The target was a metal-binding protein with this sequence: MSKLPHIKKPCRDCPFRKDTLKGWLGEERMTEILAADSFVCHKKTYMQCAGHMLINDAANGFVRLAGRLGIELDLSGKEHVFESRDACIAHHKH

The starting nanobody, numbered sequentially along its chain, was: QVQLVESGGGVVQPGRSLRLSCAASGFTFSNYYVGWYRQAPGKQRELVARINSSGSTTNYADSVKGRFTISRDNSKNTMYLQMNSLKPEDTAVYYCAADGDYRPYMFKYYWGQGTQVTVSS

Co-folded model of the target and the binder:
Amino acid sequence: MSKLPHIKKPCRDCPFRKDTLKGWLGEERMTEILAADSFVCHKKTYMQCAGHMLINDAANGFVRLAGRLGIELDLSGKEHVFESRDACIAHHKH
Amino acid sequence: QVQLVESGGGVVQPGRSLRLSCAASGFTFSNYYVGWYRQAPGKQRELVARINSSGSTTNYADSVKGRFTISRDNSKNTMYLQMNSLKPEDTAVYYCAADGDYRPYMFKYYWGQGTQVTVSS
Repeated sequence: MSKLPHIKKPCRDCPFRKDTLKGWLGEERMTEILAADSFVCHKKTYMQCAGHMLINDAANGFVRLAGRLGIELDLSGKEHVFESRDACIAHHKH
Repeated sequence: QVQLVESGGGVVQPGRSLRLSCAASGFTFSNYYVGWYRQAPGKQRELVARINSSGSTTNYADSVKGRFTISRDNSKNTMYLQMNSLKPEDTAVYYCAADGDYRPYMFKYYWGQGTQVTVSS
């Protein structure tokens, strides 16, 4: 019954998508973002980002919270997101 | 409201120089990573140069290393791109952009409207 405030699939210009601009945010900034416990959607800042949850999985605090509460996140679009943090960082490093 | 306004574009001959400026308003510029990107017709937008918030770290595309210099003046909320030894392949619309998040759990990203640089004889 409870819903959590999160997006269900990565938005079109999400920095965690494999098709995002190469070199966009840089290595330092992207490392900082991926190390964060959670991440909000840059378009709807009251909602948690699906891309961050998909790439970080259990390292994301919102994913862990949903698991503890028995709440389904219903995430989709994992095929659009980098398979690892390192791949994502390397893409933004350029 | 946030604005990034590019200036300094134009038509120049190969081997000449241009200096692009990006004036920023509506946010705390000194907290932002900023960069220059370009897009030629029929091509993907590509990174040209990036500079961190303090100006201490810069990154350049291989195609512009040694010719272009990015800099910033945080007291004037302005970023610059000095473009020397221009080549026809540098012809593109140049955009400034800013990553406007000082907190690791969010960011806002802004693009300017672009300025045309044309290098031709």

All structures and binding outcomes described here were predicted by a computational model, not measured.

The first variant, D101->S + Y105->S in the binder's CDR3, was predicted to bind worse than the starting design. D101 had hydrogen-bonded through its backbone to target R29, and Y105 had paired backbone to backbone with target V40. Serine could in principle make both bonds, but the variant had no reliable placement, so the cause was unclear. The starting design remained the running best.

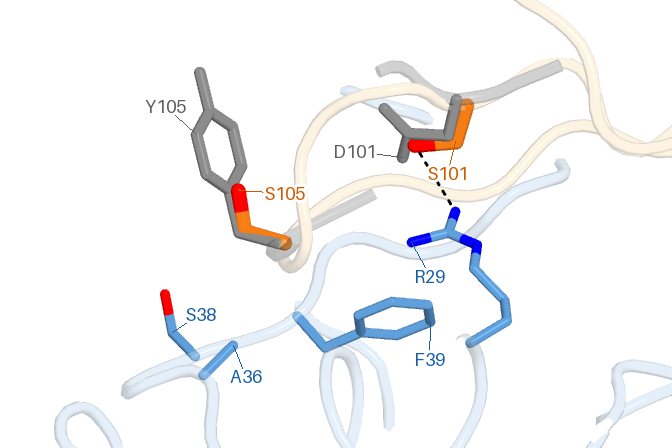
Binder changes D101->S + Y105->S are shown with old side chains in gray, new ones in orange, and target R29, A36, S38 and F39 in blue. Each close-up shows one of several predicted models, with close polar atoms joined by dashes; a bond that most other predictions lack is treated as absent in the text.

D101->S + Y105->S + K108->Y + Y109->F ranked higher and became the running best. Y108 rested against target T45, which the lysine had only grazed. F109 gave up a hydrogen bond to target W24 but still lay against W24 and L25, while framework W111 lost its contact with target L21. Since the serines alone had been disfavored, the gain belonged to the pair at 108 and 109, perhaps because a less polar surface suited this patch.

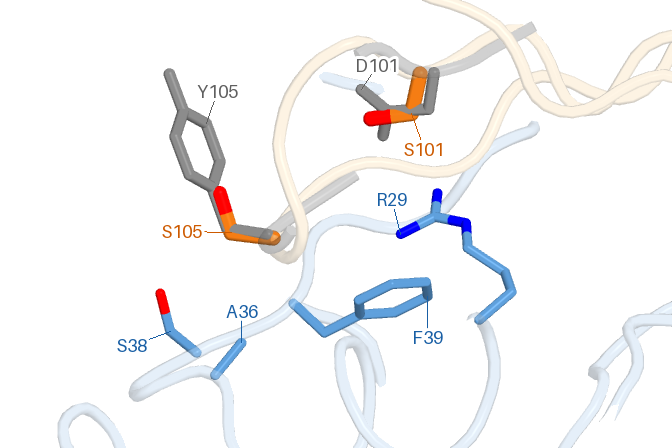
Binder changes D101->S + Y105->S are shown with target R29, A36, S38 and F39.

For S105->L + F107->H + Y108->S + F109->V, the predicted effect was strongly negative. Binder F107 had nestled among target W24, L25, F39 and H42, with F109 also covering W24 and L25. The variant could not be placed with confidence. Replacing three neighboring aromatic residues with smaller or more polar ones probably dismantled the hydrophobic center of the interface.

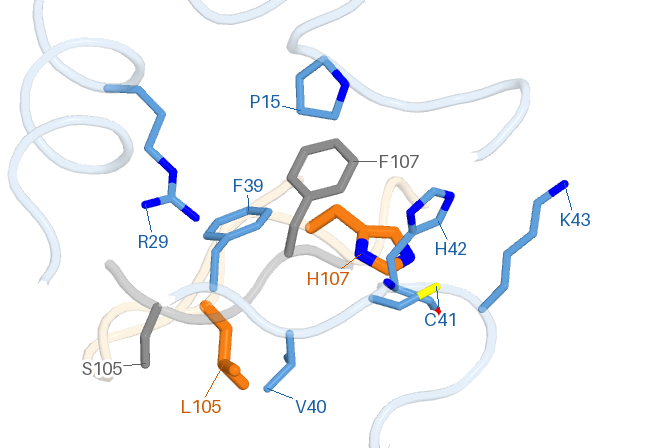
Binder changes F107->H + S105->L are overlaid on the earlier design's pose, near target P15, R29, F39, V40 and H42.

Y108->H + F109->I gave a much poorer predicted binder. The original rings had leaned on target T45 and on W24 and L25, respectively, and without them no convincing complex emerged. Isoleucine is still hydrophobic, so position 109 may have needed the breadth of a flat ring, although the histidine could also have been responsible.

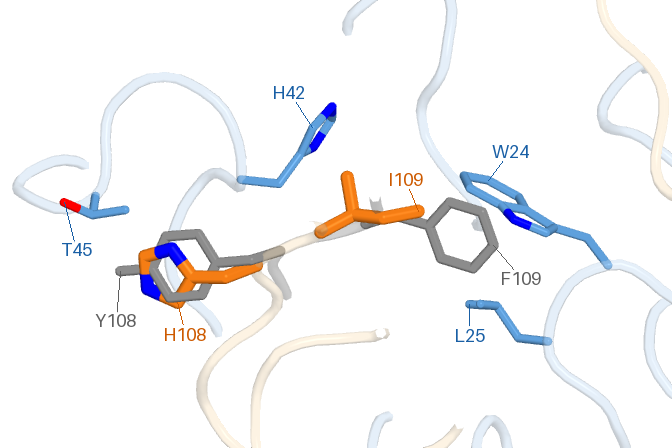
Binder changes Y108->H + F109->I appear beside target W24, L25, H42 and T45.

R103->Q + P104->F left the ranking essentially unchanged. In CDR3, R103 had only brushed target R29, and P104 had sat against target E32. Neither replacement made a lasting contact. Binder G100 gained a backbone hydrogen bond to R29, while binder R50 lost its bond to the backbone of target W24. This stretch of the loop seemed tolerant, but the changes were not carried forward.

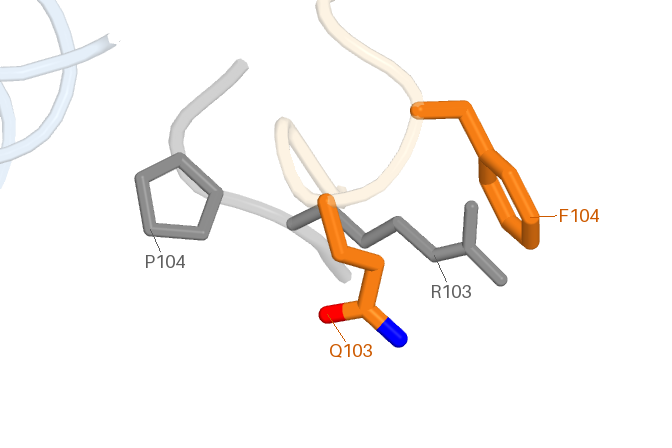
Binder changes R103->Q + P104->F are shown with the old binder laid onto the new pose and no target residue near enough to draw.

The calculation strongly disfavored S105->Y + F107->Y + Y108->K + F109->Y. Three of these changes restored starting residues, undoing among other things the favorable pair at 108 and 109. The fourth added a hydroxyl to the ring that had sat among target W24, L25, F39 and H42. No dependable binding mode was found. Burying a hydroxyl there may have been costly, but its effect could not be separated from the reversions.

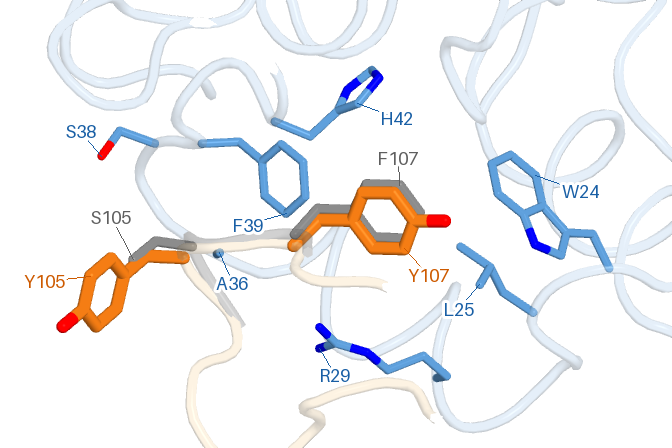
Binder changes F107->Y + S105->Y are drawn with target W24, L25, S38, F39 and H42.

In CDR2, R50->G + N52->S was predicted to bind far worse. Binder R50 had lain against target L25 and hydrogen-bonded to the backbone of W24 and L25, while binder N52 had bonded to target E28. The variant had no trustworthy pose. Glycine cannot replace arginine's long reach to backbone carbonyls, and the shorter serine may have fallen short of E28.

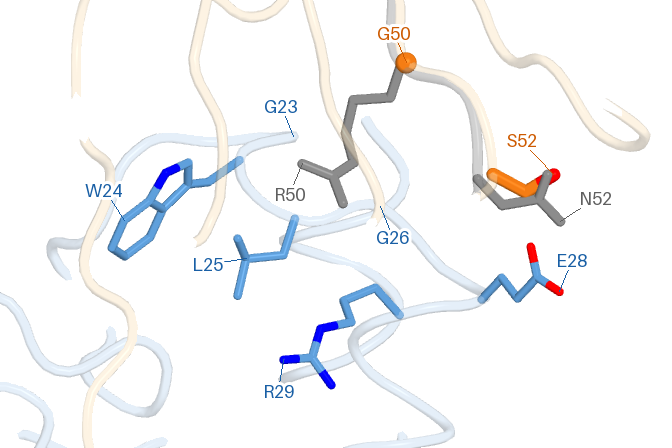
Binder changes R50->G + N52->S are overlaid on the earlier design's pose, beside target G23, W24, L25, G26 and E28.

T57->K + F107->N + Y108->T + F109->M ranked far lower than the running best. T57 in CDR2 had made only glancing contact with target E28, whereas the three CDR3 rings had covered target W24, L25, F39, H42 and T45. Their loss was the likelier explanation, though the predicted arrangement was too uncertain to show what the replacements did.

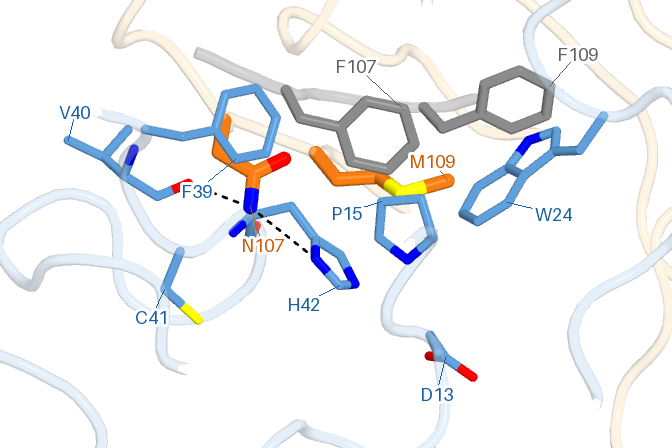
Binder changes F107->N + F109->M are shown among target P15, W24, F39, V40 and H42.

With N52->F + S101->I + F107->Y + F109->H, the predicted effect was large and negative. The changes removed the binder side chain that had bonded to target E28, added bulk near target R29, and put polar groups on both rings facing target W24 and L25. The nanobody found no well-defined position, and any of these changes could have contributed.

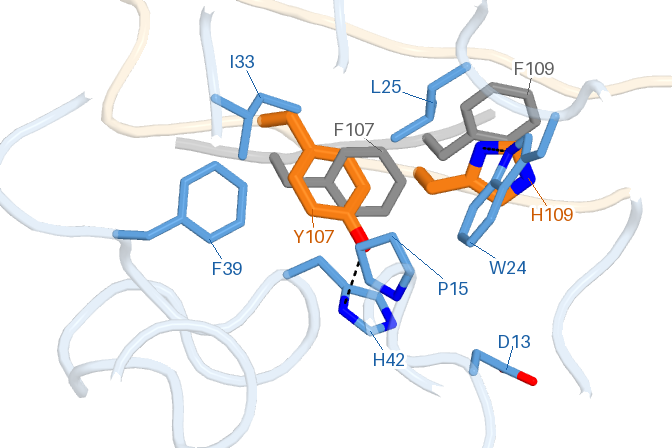
Binder changes F107->Y + F109->H appear with target P15, W24, L25, I33, F39 and H42.

Y33->Q + F107->M was a better predicted binder and became the running best. In CDR1, Y33 had hydrogen-bonded to target E28 and E32 and lain against E28 and R29; Q33 bonded instead to the backbone of target L25. M107 kept the phenylalanine's partners and also reached target P15, plausibly because a flexible nonpolar chain could follow that surface. Binder R50 moved its hydrogen bonds to the backbone of target G23 and K93, binder D99 gained contact with L25, and binder Y108 left target T45. Neither change could be credited alone.

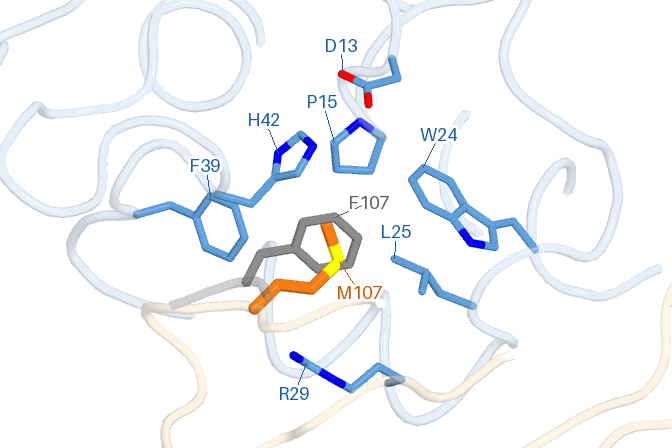
Binder change F107->M is drawn among target P15, W24, L25, F39 and H42.

P104->D + F109->T was heavily disfavored by the calculation. Binder P104 had rested on target E32, so an aspartate there risked charge repulsion, and threonine offered much less nonpolar surface to target W24 and L25 than F109 had. With no credible complex to inspect, both explanations remained possible.

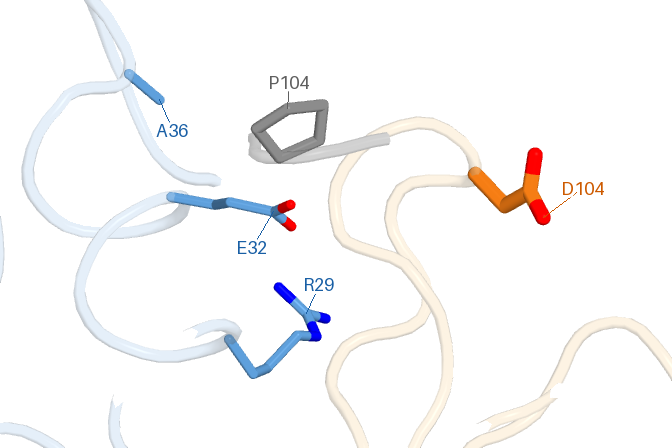
Binder change P104->D is overlaid on the earlier design's pose, near target R29, E32 and A36.

S101->D + P104->D ranked about level with the running best and was not kept. Binder position 101 lost the hydrogen bond it had by then formed to target R29, and D104 only skimmed target V40. In return, binder Y102 met target F39 and binder S105 bonded to the backbone of target S38. Since aspartate at 104 was tolerated here, F109->T looked the likelier cause of the preceding result.

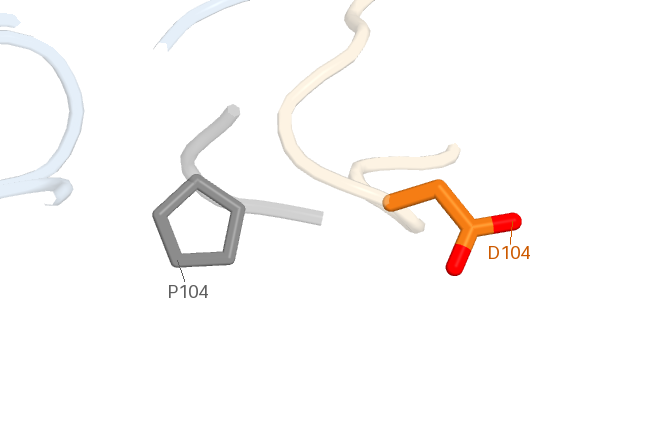
Binder change P104->D is shown with the old binder laid onto the new pose and no target residue within drawing distance.

M106->Y + M107->W was predicted to bind better, and both changes were carried forward. Y106 lacked the backbone hydrogen bond that M106 had made to target R29, but it kept contact with target V40 and added T45. W107 retained target P15, W24, L25, F39 and H42 and extended to I33. Binder S105 also bonded to the backbone of target S38, while P104 left target E32. The larger indole may have filled the hydrophobic site more completely, although its contribution was not isolated.

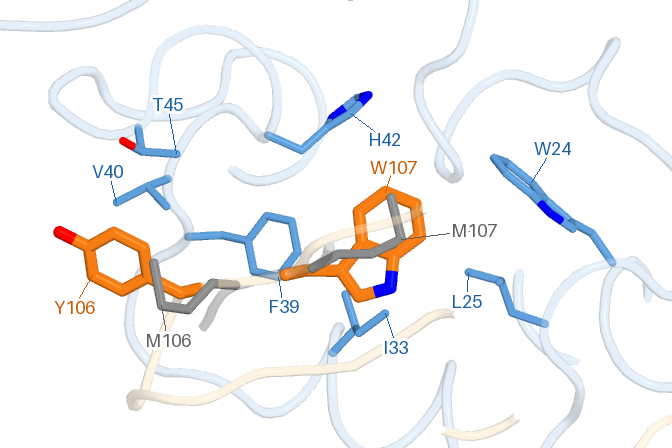
Binder changes M106->Y + M107->W are shown with target W24, L25, I33, F39, V40, H42 and T45.

R50->Y + F109->S made a far poorer predicted binder. Binder R50 had lain along target L25 and G26 and bonded to the backbone of G23 and K93, a span that a rigid tyrosine was unlikely to reproduce. Serine at 109 removed the ring covering target W24 and L25. The variant could not be docked reliably, perhaps because both changes disturbed its hold on the same target loop.

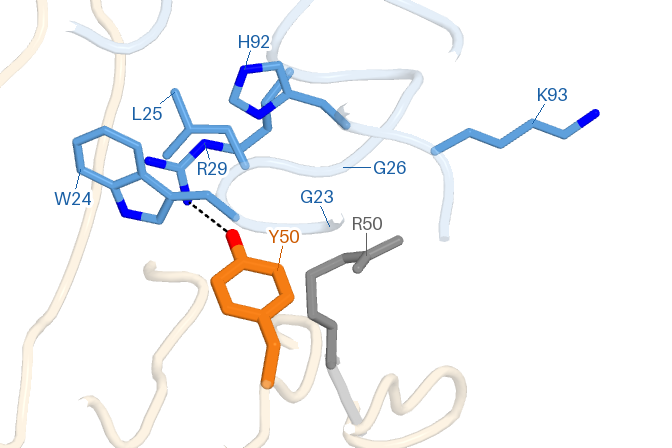
Binder change R50->Y appears beside target G23, W24, L25, G26 and K93.

Q33->Y + S105->Y, restoring two starting residues, ranked much lower. Y33 recovered its contacts with target E28, R29 and E32 in place of the glutamine's bond to L25. Y105 kept the backbone pairing with target V40 but lost the serine's hydrogen bonds to target S38. Binder W107 also lost target I33, and binder R50 switched a hydrogen bond from target K93 to L25. The bulkier residues may have shifted the fit, but the contacts did not fully explain so large a drop.

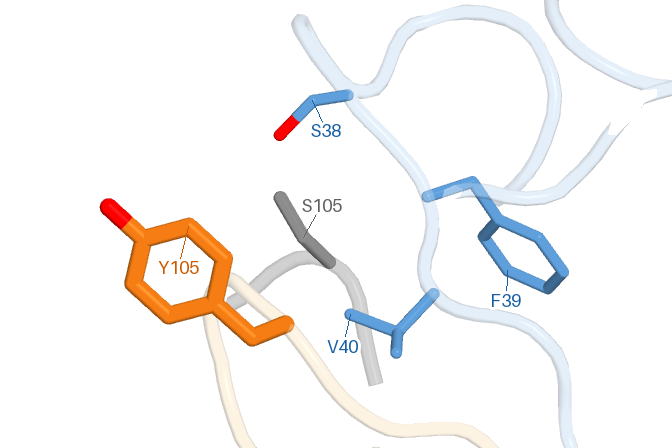
Binder change S105->Y is drawn beside target S38, F39 and V40.

The calculation favored P104->L + Y106->K, which became the running best. Neither proline nor leucine at 104 had a persistent target partner at this stage, and K106 only grazed target V40 and T45, where the tyrosine had made closer contact. Framework R45 gained contact with target L21, while W107 stopped packing against target H42. These contacts offered no clear reason for the improvement.

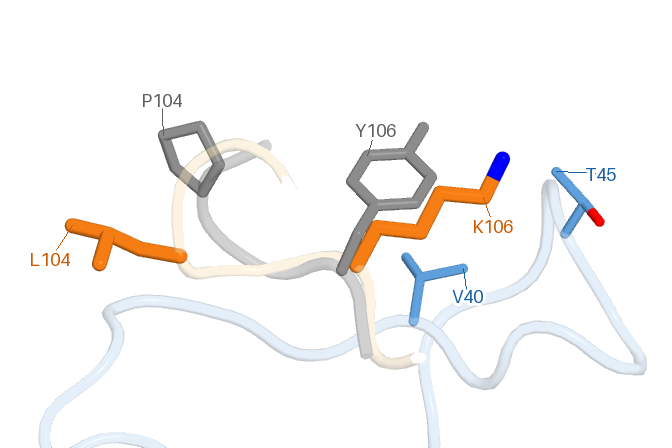
Binder changes P104->L + Y106->K are shown with target V40 and T45.

N52->S + W107->Y had a strongly negative predicted effect. Binder N52 had by then been only in light contact with target E28. W107 had lain against target P15, W24, L25 and F39, with its backbone hydrogen-bonded to V40 and H42. No settled pose emerged. The smaller, hydroxyl-bearing ring was the more plausible cause, though N52->S had also appeared in an earlier disfavored variant and could not be cleared.

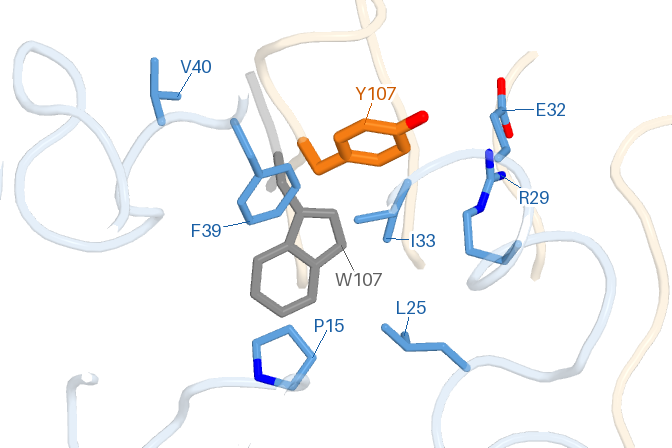
Binder change W107->Y appears among target P15, L25, R29, I33, F39 and V40.

The best design overall carried Y33->Q + D101->S + P104->L + Y105->S + M106->K + F107->W + K108->Y + Y109->F. It ranked far higher than the start, and its interface was predicted with moderate confidence.

Its sequence was: QVQLVESGGGVVQPGRSLRLSCAASGFTFSNYQVGWYRQAPGKQRELVARINSSGSTTNYADSVKGRFTISRDNSKNTMYLQMNSLKPEDTAVYYCAADGSYRLSKWYFYWGQGTQVTVSS

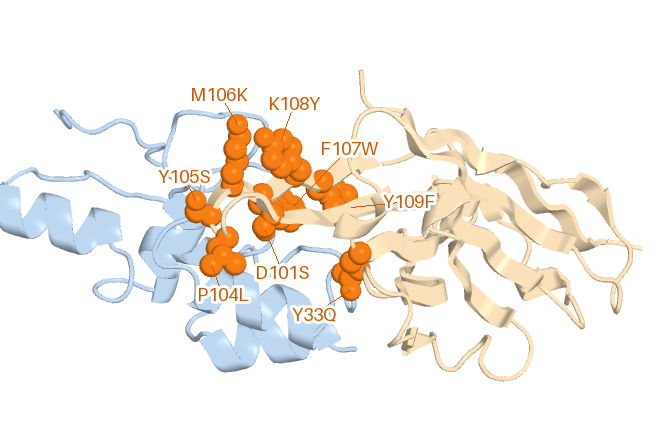
The whole final complex is shown with the target in pale blue, the binder in pale orange, and side chains that differ from the start as orange spheres.

Against this target, the predictions chiefly favored hydrophobic cover for P15, W24, L25 and F39, supplied by binder positions 107 and 109. Position 107 accepted phenylalanine, methionine or tryptophan, with tryptophan in the best design, and every variant with histidine, asparagine or tyrosine there ranked far lower. At 109, every variant that gave up phenylalanine also fell sharply, even with another hydrophobic residue in its place. These changes always came with others, so the preferences were inferred from a recurring pattern.

Around that center, the favored binder used polar side chains to reach the target's backbone, with Q33 bonding to L25 and R50 to G23. Binder D99 formed a salt bridge with target R29, and S101 added a hydrogen bond to it. The CDR3 backbone at S105 and W107 paired with the target's V40 to H42 segment, and Y108 lay against H42. Framework Y37, R45 and L47 covered target L21, G23 and W24, although they, like D99, were never varied.

Binder positions 103, 104 and 106 accepted quite different side chains and looked the safest places to explore. Elsewhere, the predictions favored keeping the long arginine at 50, avoiding the joint return of tyrosine at 33 and 105, and keeping large, mostly nonpolar side chains at 107 and 109.